# Mutating a nanobody against a polymerase nucleotidyl transferase domain

The target is a polymerase nucleotidyl transferase domain-containing protein from Alphaproteobacteria, and the binder is a nanobody.

Target sequence: MTRDELLVKLRELKPWLEEQGIVNVRLFGSYARDEAGPDSDVDLLVEVVKPLGFRFFGVERELGDRLGARVEMGTRDEMPRLLWKVVSRDAVNV

Starting nanobody: QVQLVESGGGLVQPGRSLRLSCAASGYIKFIREMAWYRQAPGKQRELVASILTSGETEYADSVKGRFTISRDNGKNTVYLQMNSLKPEDTAVYYCNVNGRDYWGQGTQVTVSS

Computed backbone of the complex, before any changes:
């Protein structure tokens, strides 16, 4: 799956993510650089505006199932500061 | 690759306390949840306690009021304070990050007279 194909799928799923309380989705990592291989994760930086608590991991799994790829999703506060500097430059808005 | 190192296990008498530590290192994109699981011989691995980055916690019913999970501010370290230990707490205790298939080697806790 290419970067642009992934972005189309993510944008189609955006209303569903918003229903879960997940907004401001940005793609980063190998998919954002169009360098993804068969085992690459879909790396997503998001904001959470509704309390999900432990349900966050269920949403991440369901998103992965809908995309047909492994998803790693998290917020800025969960990201190491040095990685944030790299990610914030190269992330692609969904 | 992620490395998880558990420590603090041992052999103790019933009613005593232990404090487990786990340090996470390596390339980690997010730390959303850190958790302790345990596995006794012949049993499935079970959640003992977990803590989110928000500070929200979850405990197995069997340990509520006796065990406390905490994490170090600014470090990738999670702790499990285990008070009033019982023989039933005997297990290998494993640290986990984000519910992923990254597991440490575990630390043995044995509670016996």
């Amino acid at each position: 799956m290419t970067r642009d194909e992934l972005l189309v799928k993510l944008r189609e799923l955006k209303p569903w993510l918003e229903e879960q309380g997940i907004v401001n989705v940005r793609l980063f990592g190998s998919y954002a650089r169009d360098e993804a291989g068969p085992d690459s994760d879909v790396d997503l930086l998001v904001e959470v505006v509704k309390p999900l608590g432990f349900r966050f991991f269920g949403v991440e799994r369901e998103l992965g199932d809908r995309l047909g790829a492994r998803v790693e999703m998290g917020t800025r506060d969960e990201m190491p500061r040095l990685l944030w500097k790299v990610v914030s430059r190269d992330a692609v808005n969904v | 690759q992620v490395q998880l190192v558990e420590s603090g296990g041992g052999l103790v008498q019933p009613g005593r306390s232990l404090r487990l530590s786990c340090a996470a290192s390596g390339y980690i994109k997010f730390i959303r949840e850190m958790a302790w699981y345990r596995q006794a011989p012949g049993k499935q691995r079970e959640l003992v306690a977990s803590i989110l980055t928000s500070g929200e916690t979850e405990y197995a019913d069997s340990v509520k009021g006796r065990f406390t999970i905490s994490r170090d501010n600014g470090k990738n370290t999670v702790y499990l304070q285990m008070n009033s230990l019982k023989p039933e707490d005997t297990a290998v205790y494993y640290c986990n990050v984000n519910g992923r298939d990254y597991w440490g080697q575990g630390t043995q806790v044995t509670v016996s007279s």

Residues are numbered sequentially along each chain, not by an antibody scheme. All structures and binding outcomes here are computed, and none comes from an assay.

The site on the target includes helical residues F54, F56, F57, E60, E78 and L83, strand residues D43, L45 and E72 to G74, and loop residues F28, D41, R70 and M79. The nanobody meets it with CDR1 (including positions 27 to 33), CDR2 (50 to 58) and CDR3 (98 to 100). Each step mutates the nanobody and compares it with the reference, the best design so far.

## Step 1: K29->Y, S50->D and L52->I

Scoring K29->Y, S50->D and L52->I suggests essentially unchanged binding, so the starting design remains the reference. Tyrosine cannot keep the salt bridges from K29 to target D41, D43 and E72, and instead lies against target F28, D43 and V87. D50 and I52 keep their predecessors' partners. Gains elsewhere, including a hydrogen bond from binder T53 to target E78, may offset the losses.

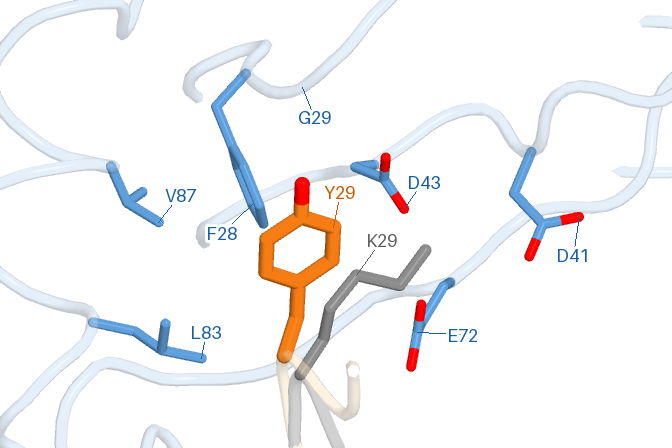
K29->Y near target F28, D41, D43, E72 and V87, with the old side chain gray, the new one orange and target residues blue. In every panel, a dashed line is a polar contact in that particular model; the text goes by what most predictions agree on, which may be fewer bonds.

## Step 2: K29->Y, E58->K and N98->P

Applied to the reference, K29->Y, E58->K and N98->P are predicted to disfavor binding and are discarded. The variant cannot be placed reliably on the target. Since Y29 is tolerated in step 1, suspicion falls on the charge reversal beside target F54 or on proline constraining CDR3, though neither is isolated.

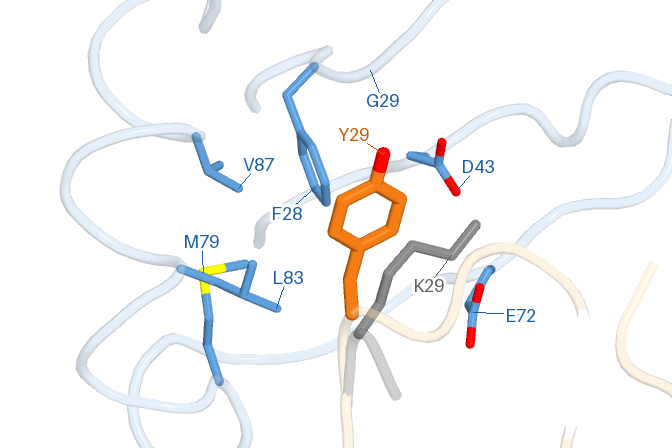
K29->Y with target F28, D43, E72, L83 and V87.

## Step 3: E58->L

Computed for E58->L: binding about the same, and the reference stands. Leucine rests against target F54 as glutamate does. A hydrophobic side chain might seem the better neighbor for an aromatic ring, but brings no evident gain here.

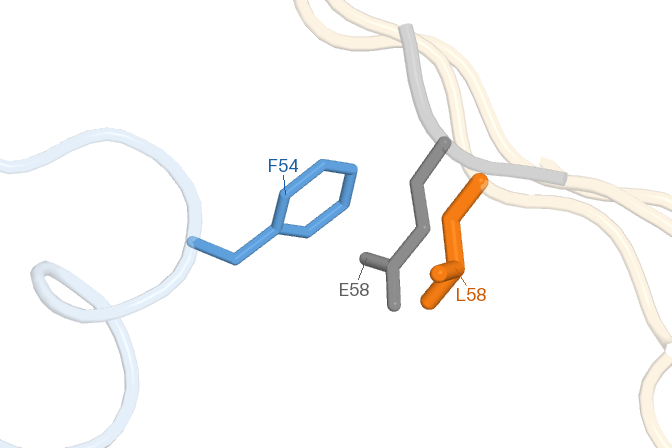
E58->L beside target F54.

## Step 4: S50->G

Given S50->G, the variant is expected roughly to equal the reference, and is not kept. Without a side chain, position 50 only grazes target F54, and binder R32 no longer leans on target M73. Neither contact appears to contribute much.

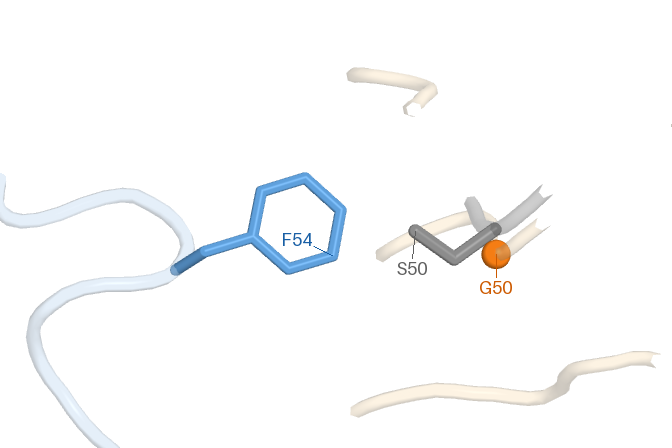
S50->G beside target F54.

## Step 5: R32->K and S50->N

Scoring R32->K and S50->N suggests better binding, and this variant becomes the reference. K32 preserves arginine's salt bridge to target E60, its hydrogen bond to the M73 backbone and its contacts with F56, F57 and E78, while losing the packing against M73. N50 touches target F54 as serine does. With no new partners, the contacts do not explain the gain, and neither mutation can be credited alone.

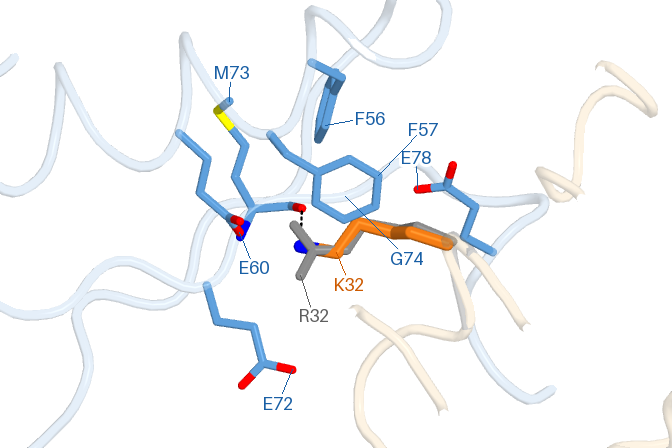
R32->K among target F56, F57, E60, M73 and E78.

## Step 6: F30->Y and I31->T

In the model, F30->Y with I31->T disfavors binding, and both are dropped. Binder F30 sits in a pocket lined by target F28, L45, E72 to G74, E78 and M79. Tyrosine gains a hydrogen bond to the target L44 backbone but loses L45, while T31 keeps the backbone hydrogen bond to target E78. Burying a hydroxyl may cost more than the new bond returns.

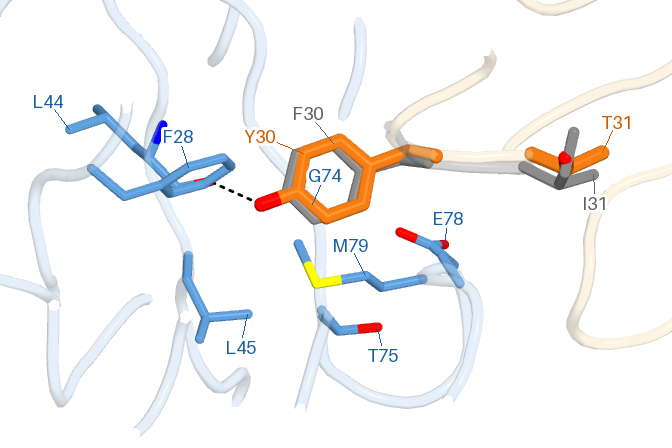
F30->Y and I31->T with target F28, L44, L45, E78 and M79.

## Step 7: G99->K

Computed for G99->K: tighter binding, making this the new reference. Glycine has no stable contact with the target, whereas lysine reaches target F57. No salt bridge appears, so the benefit plausibly comes from the long aliphatic chain covering the ring.

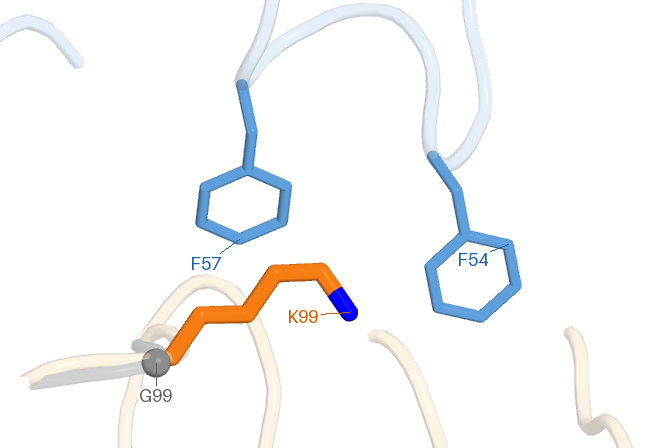
G99->K near target F54 and F57.

## Step 8: E33->M

With E33->M, the variant is expected to be about level with the reference, which stays unchanged. Methionine adds target F54 to the F57 contact made by glutamate, but binder K99 loses F57. One hydrophobic contact may simply replace another.

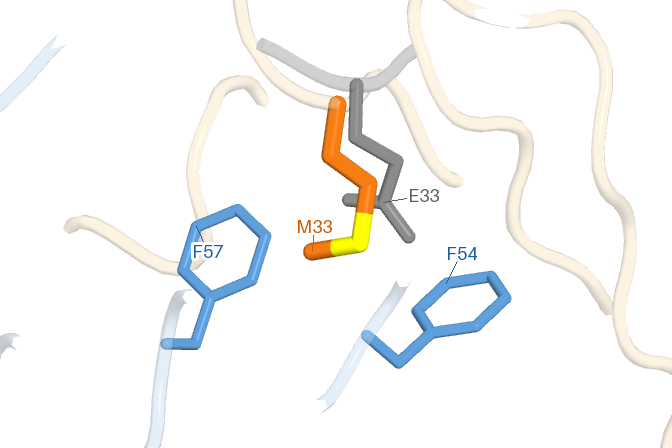
E33->M beside target F54 and F57.

## Step 9: F30->N and E58->F

Scoring F30->N and E58->F suggests much poorer binding, and the pair is rejected. No dependable binding mode emerges. Small, polar asparagine is a poor substitute for a buried phenyl ring and is the likelier cause, since position 58 accepts hydrophobic leucine in step 3.

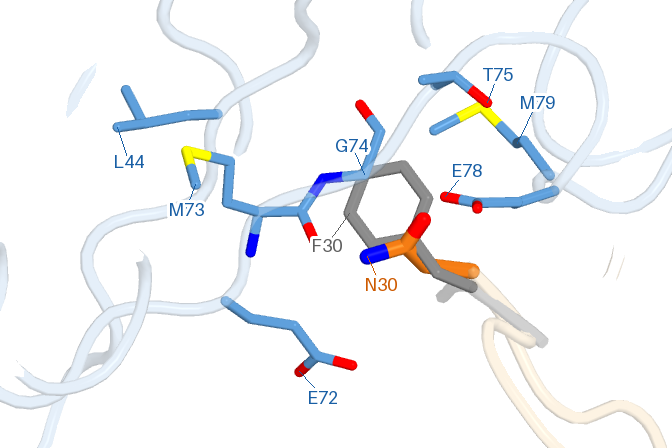
F30->N overlaid on the reference pose, with target E72, M73, G74, E78 and M79.

## Step 10: I28->F

Applied to the reference, I28->F is predicted to be binding-neutral and is not retained. Either side chain only brushes target P80 and L83, so the added bulk seems to find little surface to use.

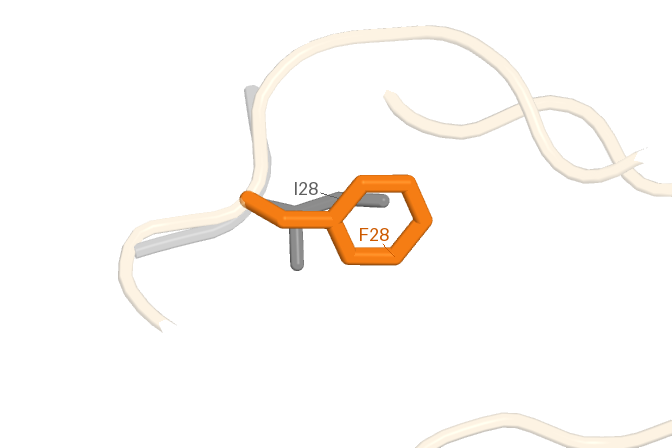
I28->F, with no target residue close enough to be drawn.

## Step 11: F30->Y

Computed for F30->Y alone: far weaker binding, so phenylalanine stays. The model no longer settles on a pose. The loss is larger than in step 6, although the reference and position 31 both differ. Here a single hydroxyl is responsible, which suggests that the pocket accommodates added polarity or length poorly.

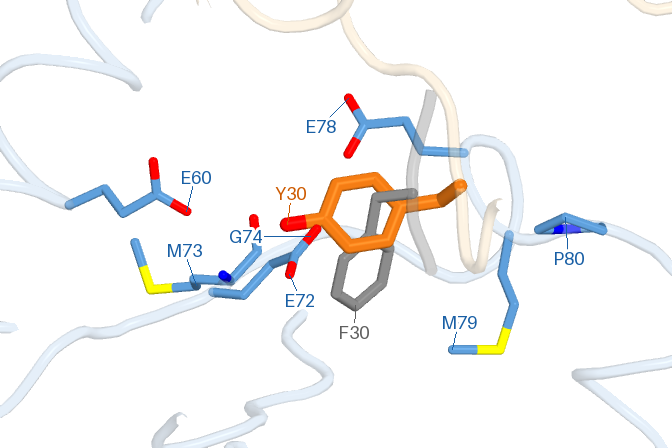
F30->Y overlaid on the reference pose, with target E72, M73, G74, E78 and M79.

## Step 12: K29->T, I31->H and N98->W

Given K29->T, I31->H and N98->W, the variant is expected to fall far short of the reference and is set aside. Its placement is uncertain. Threonine cannot form the K29 salt bridges, but neither can the tolerated tyrosine of step 1. Its small size, histidine at the backbone contact with target E78, or bulky tryptophan near target F57 could each contribute.

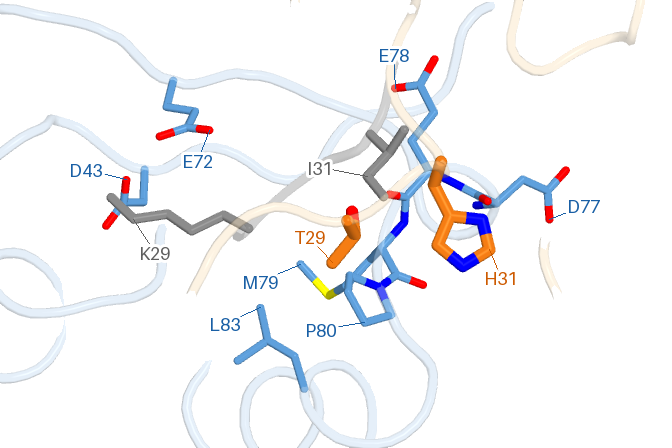
K29->T and I31->H overlaid on the reference pose, with target D43, E72, E78 and L83.

## Step 13: F30->H and R100->Y

Scoring F30->H and R100->Y suggests much poorer binding, and neither is kept. The complex cannot be modelled with confidence. Histidine offers the pocket a smaller, more polar ring, and tyrosine removes the salt bridge that R100 now makes with target E72. Earlier results point toward position 30, but the effects are not separated.

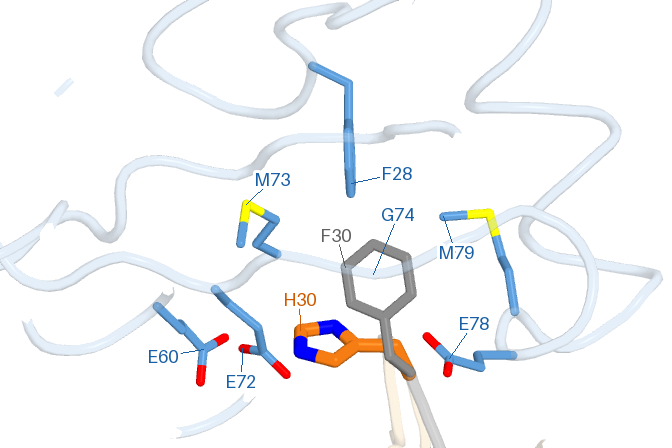
F30->H overlaid on the reference pose, with target F28, E72, M73, G74 and M79.

## Step 14: I28->L, F30->V and N98->S

Together, I28->L, F30->V and N98->S are predicted to disfavor binding strongly and are discarded. Again there is no reliable pose. Positions 28 and 98 hardly meet the target in the reference, which implicates valine: it is hydrophobic, but probably too short to fill the pocket.

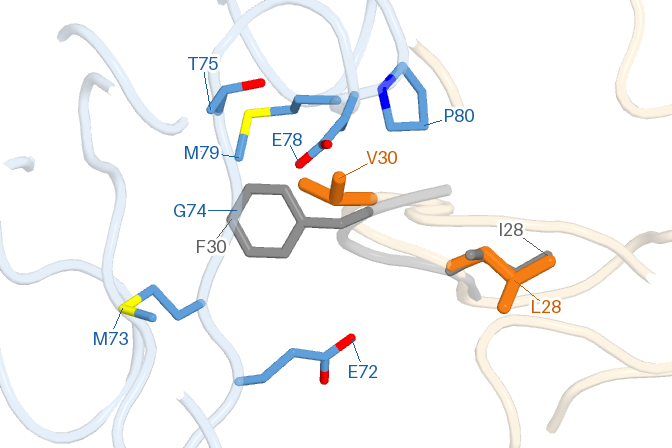
F30->V and I28->L overlaid on the reference pose, with target M73, G74, E78, M79 and P80.

## Step 15: R100->G

Computed for R100->G: essentially unaltered binding, and arginine remains. Glycine gives up the salt bridge to target E72 but also removes a positive charge near target R70, and the two effects may cancel. This tolerance strengthens the case against H30 in step 13.

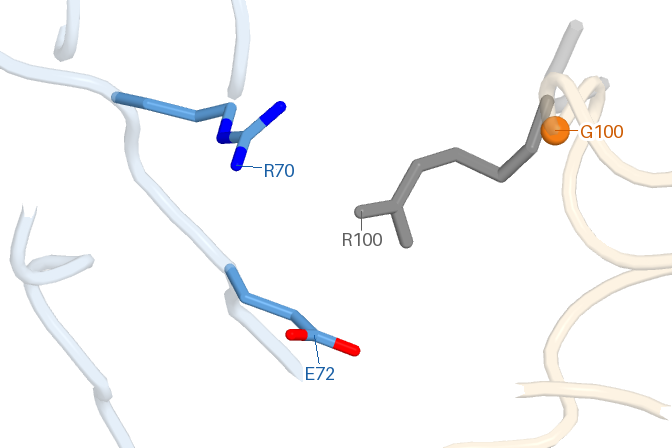
R100->G near target R70 and E72.

## Step 16: E33->M, L52->F and E56->R

Given E33->M, L52->F and E56->R, the variant is expected to surpass the reference, and replaces it. M33 spans target F54 and F57, F52 takes over leucine's contacts with G53 and F54, and R56 leaves F54 and just skims G53. Binder L47, in the framework, and K99 now reach target F54, while binder E58 loses it and F30 loses target L45.

Better enclosure of F54 is a plausible explanation, as is the removal of glutamates facing a partly acidic site. E33->M alone is neutral in step 8, so the gain seems to need at least one of the other mutations.

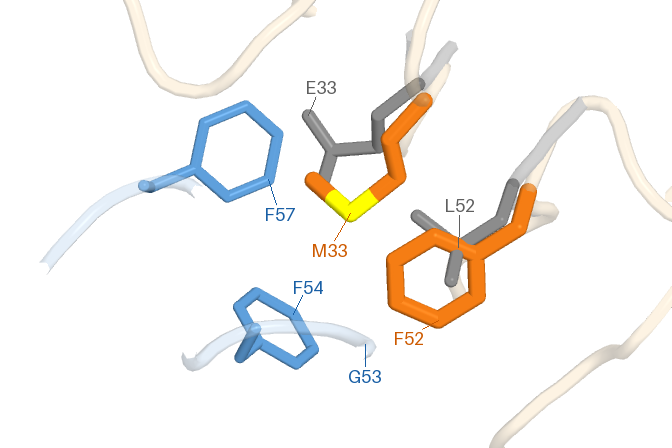
L52->F and E33->M with target G53, F54 and F57.

## The resulting design

The best design overall is that of step 16, carrying R32->K, E33->M, S50->N, L52->F, E56->R and G99->K. Its predicted binding is far better than that of the starting nanobody, and its interface is modelled with confidence.

Final nanobody: QVQLVESGGGLVQPGRSLRLSCAASGYIKFIKMMAWYRQAPGKQRELVANIFTSGRTEYADSVKGRFTISRDNGKNTVYLQMNSLKPEDTAVYYCNVNKRDYWGQGTQVTVSS

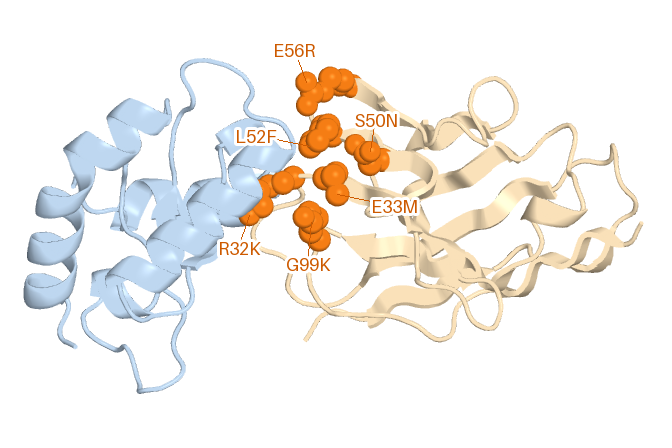
The final complex, with the target pale blue, the nanobody pale orange and side chains that differ from the start as orange spheres.

## What the target asks of a binder

The predictions favor phenylalanine at binder position 30, in the pocket formed by target F28, E72 to G74, E78 and M79. Every variant with tyrosine, asparagine, histidine or valine there fares worse, although only tyrosine is tested alone.

Around this anchor, the best model has K29 pairing with target D41, D43 and E72, the I31 backbone bonding to E78, and K32 bridging to E60 while bonding to the M73 backbone. Long, basic side chains suit these acidic partners at 29 and 32, though tyrosine at 29 is tolerated in one combination.

The predictions also favor covering target F54 and F57 with aliphatic or aromatic surface. K99 is the only mutation predicted to help on its own, while M33 and F52 are supported as part of a combination with R56, and N50 only together with K32. Single substitutions at 28, 50, 58 and 100 change little. Above all, the models argue against shrinking the side chain at position 30 or making it more polar.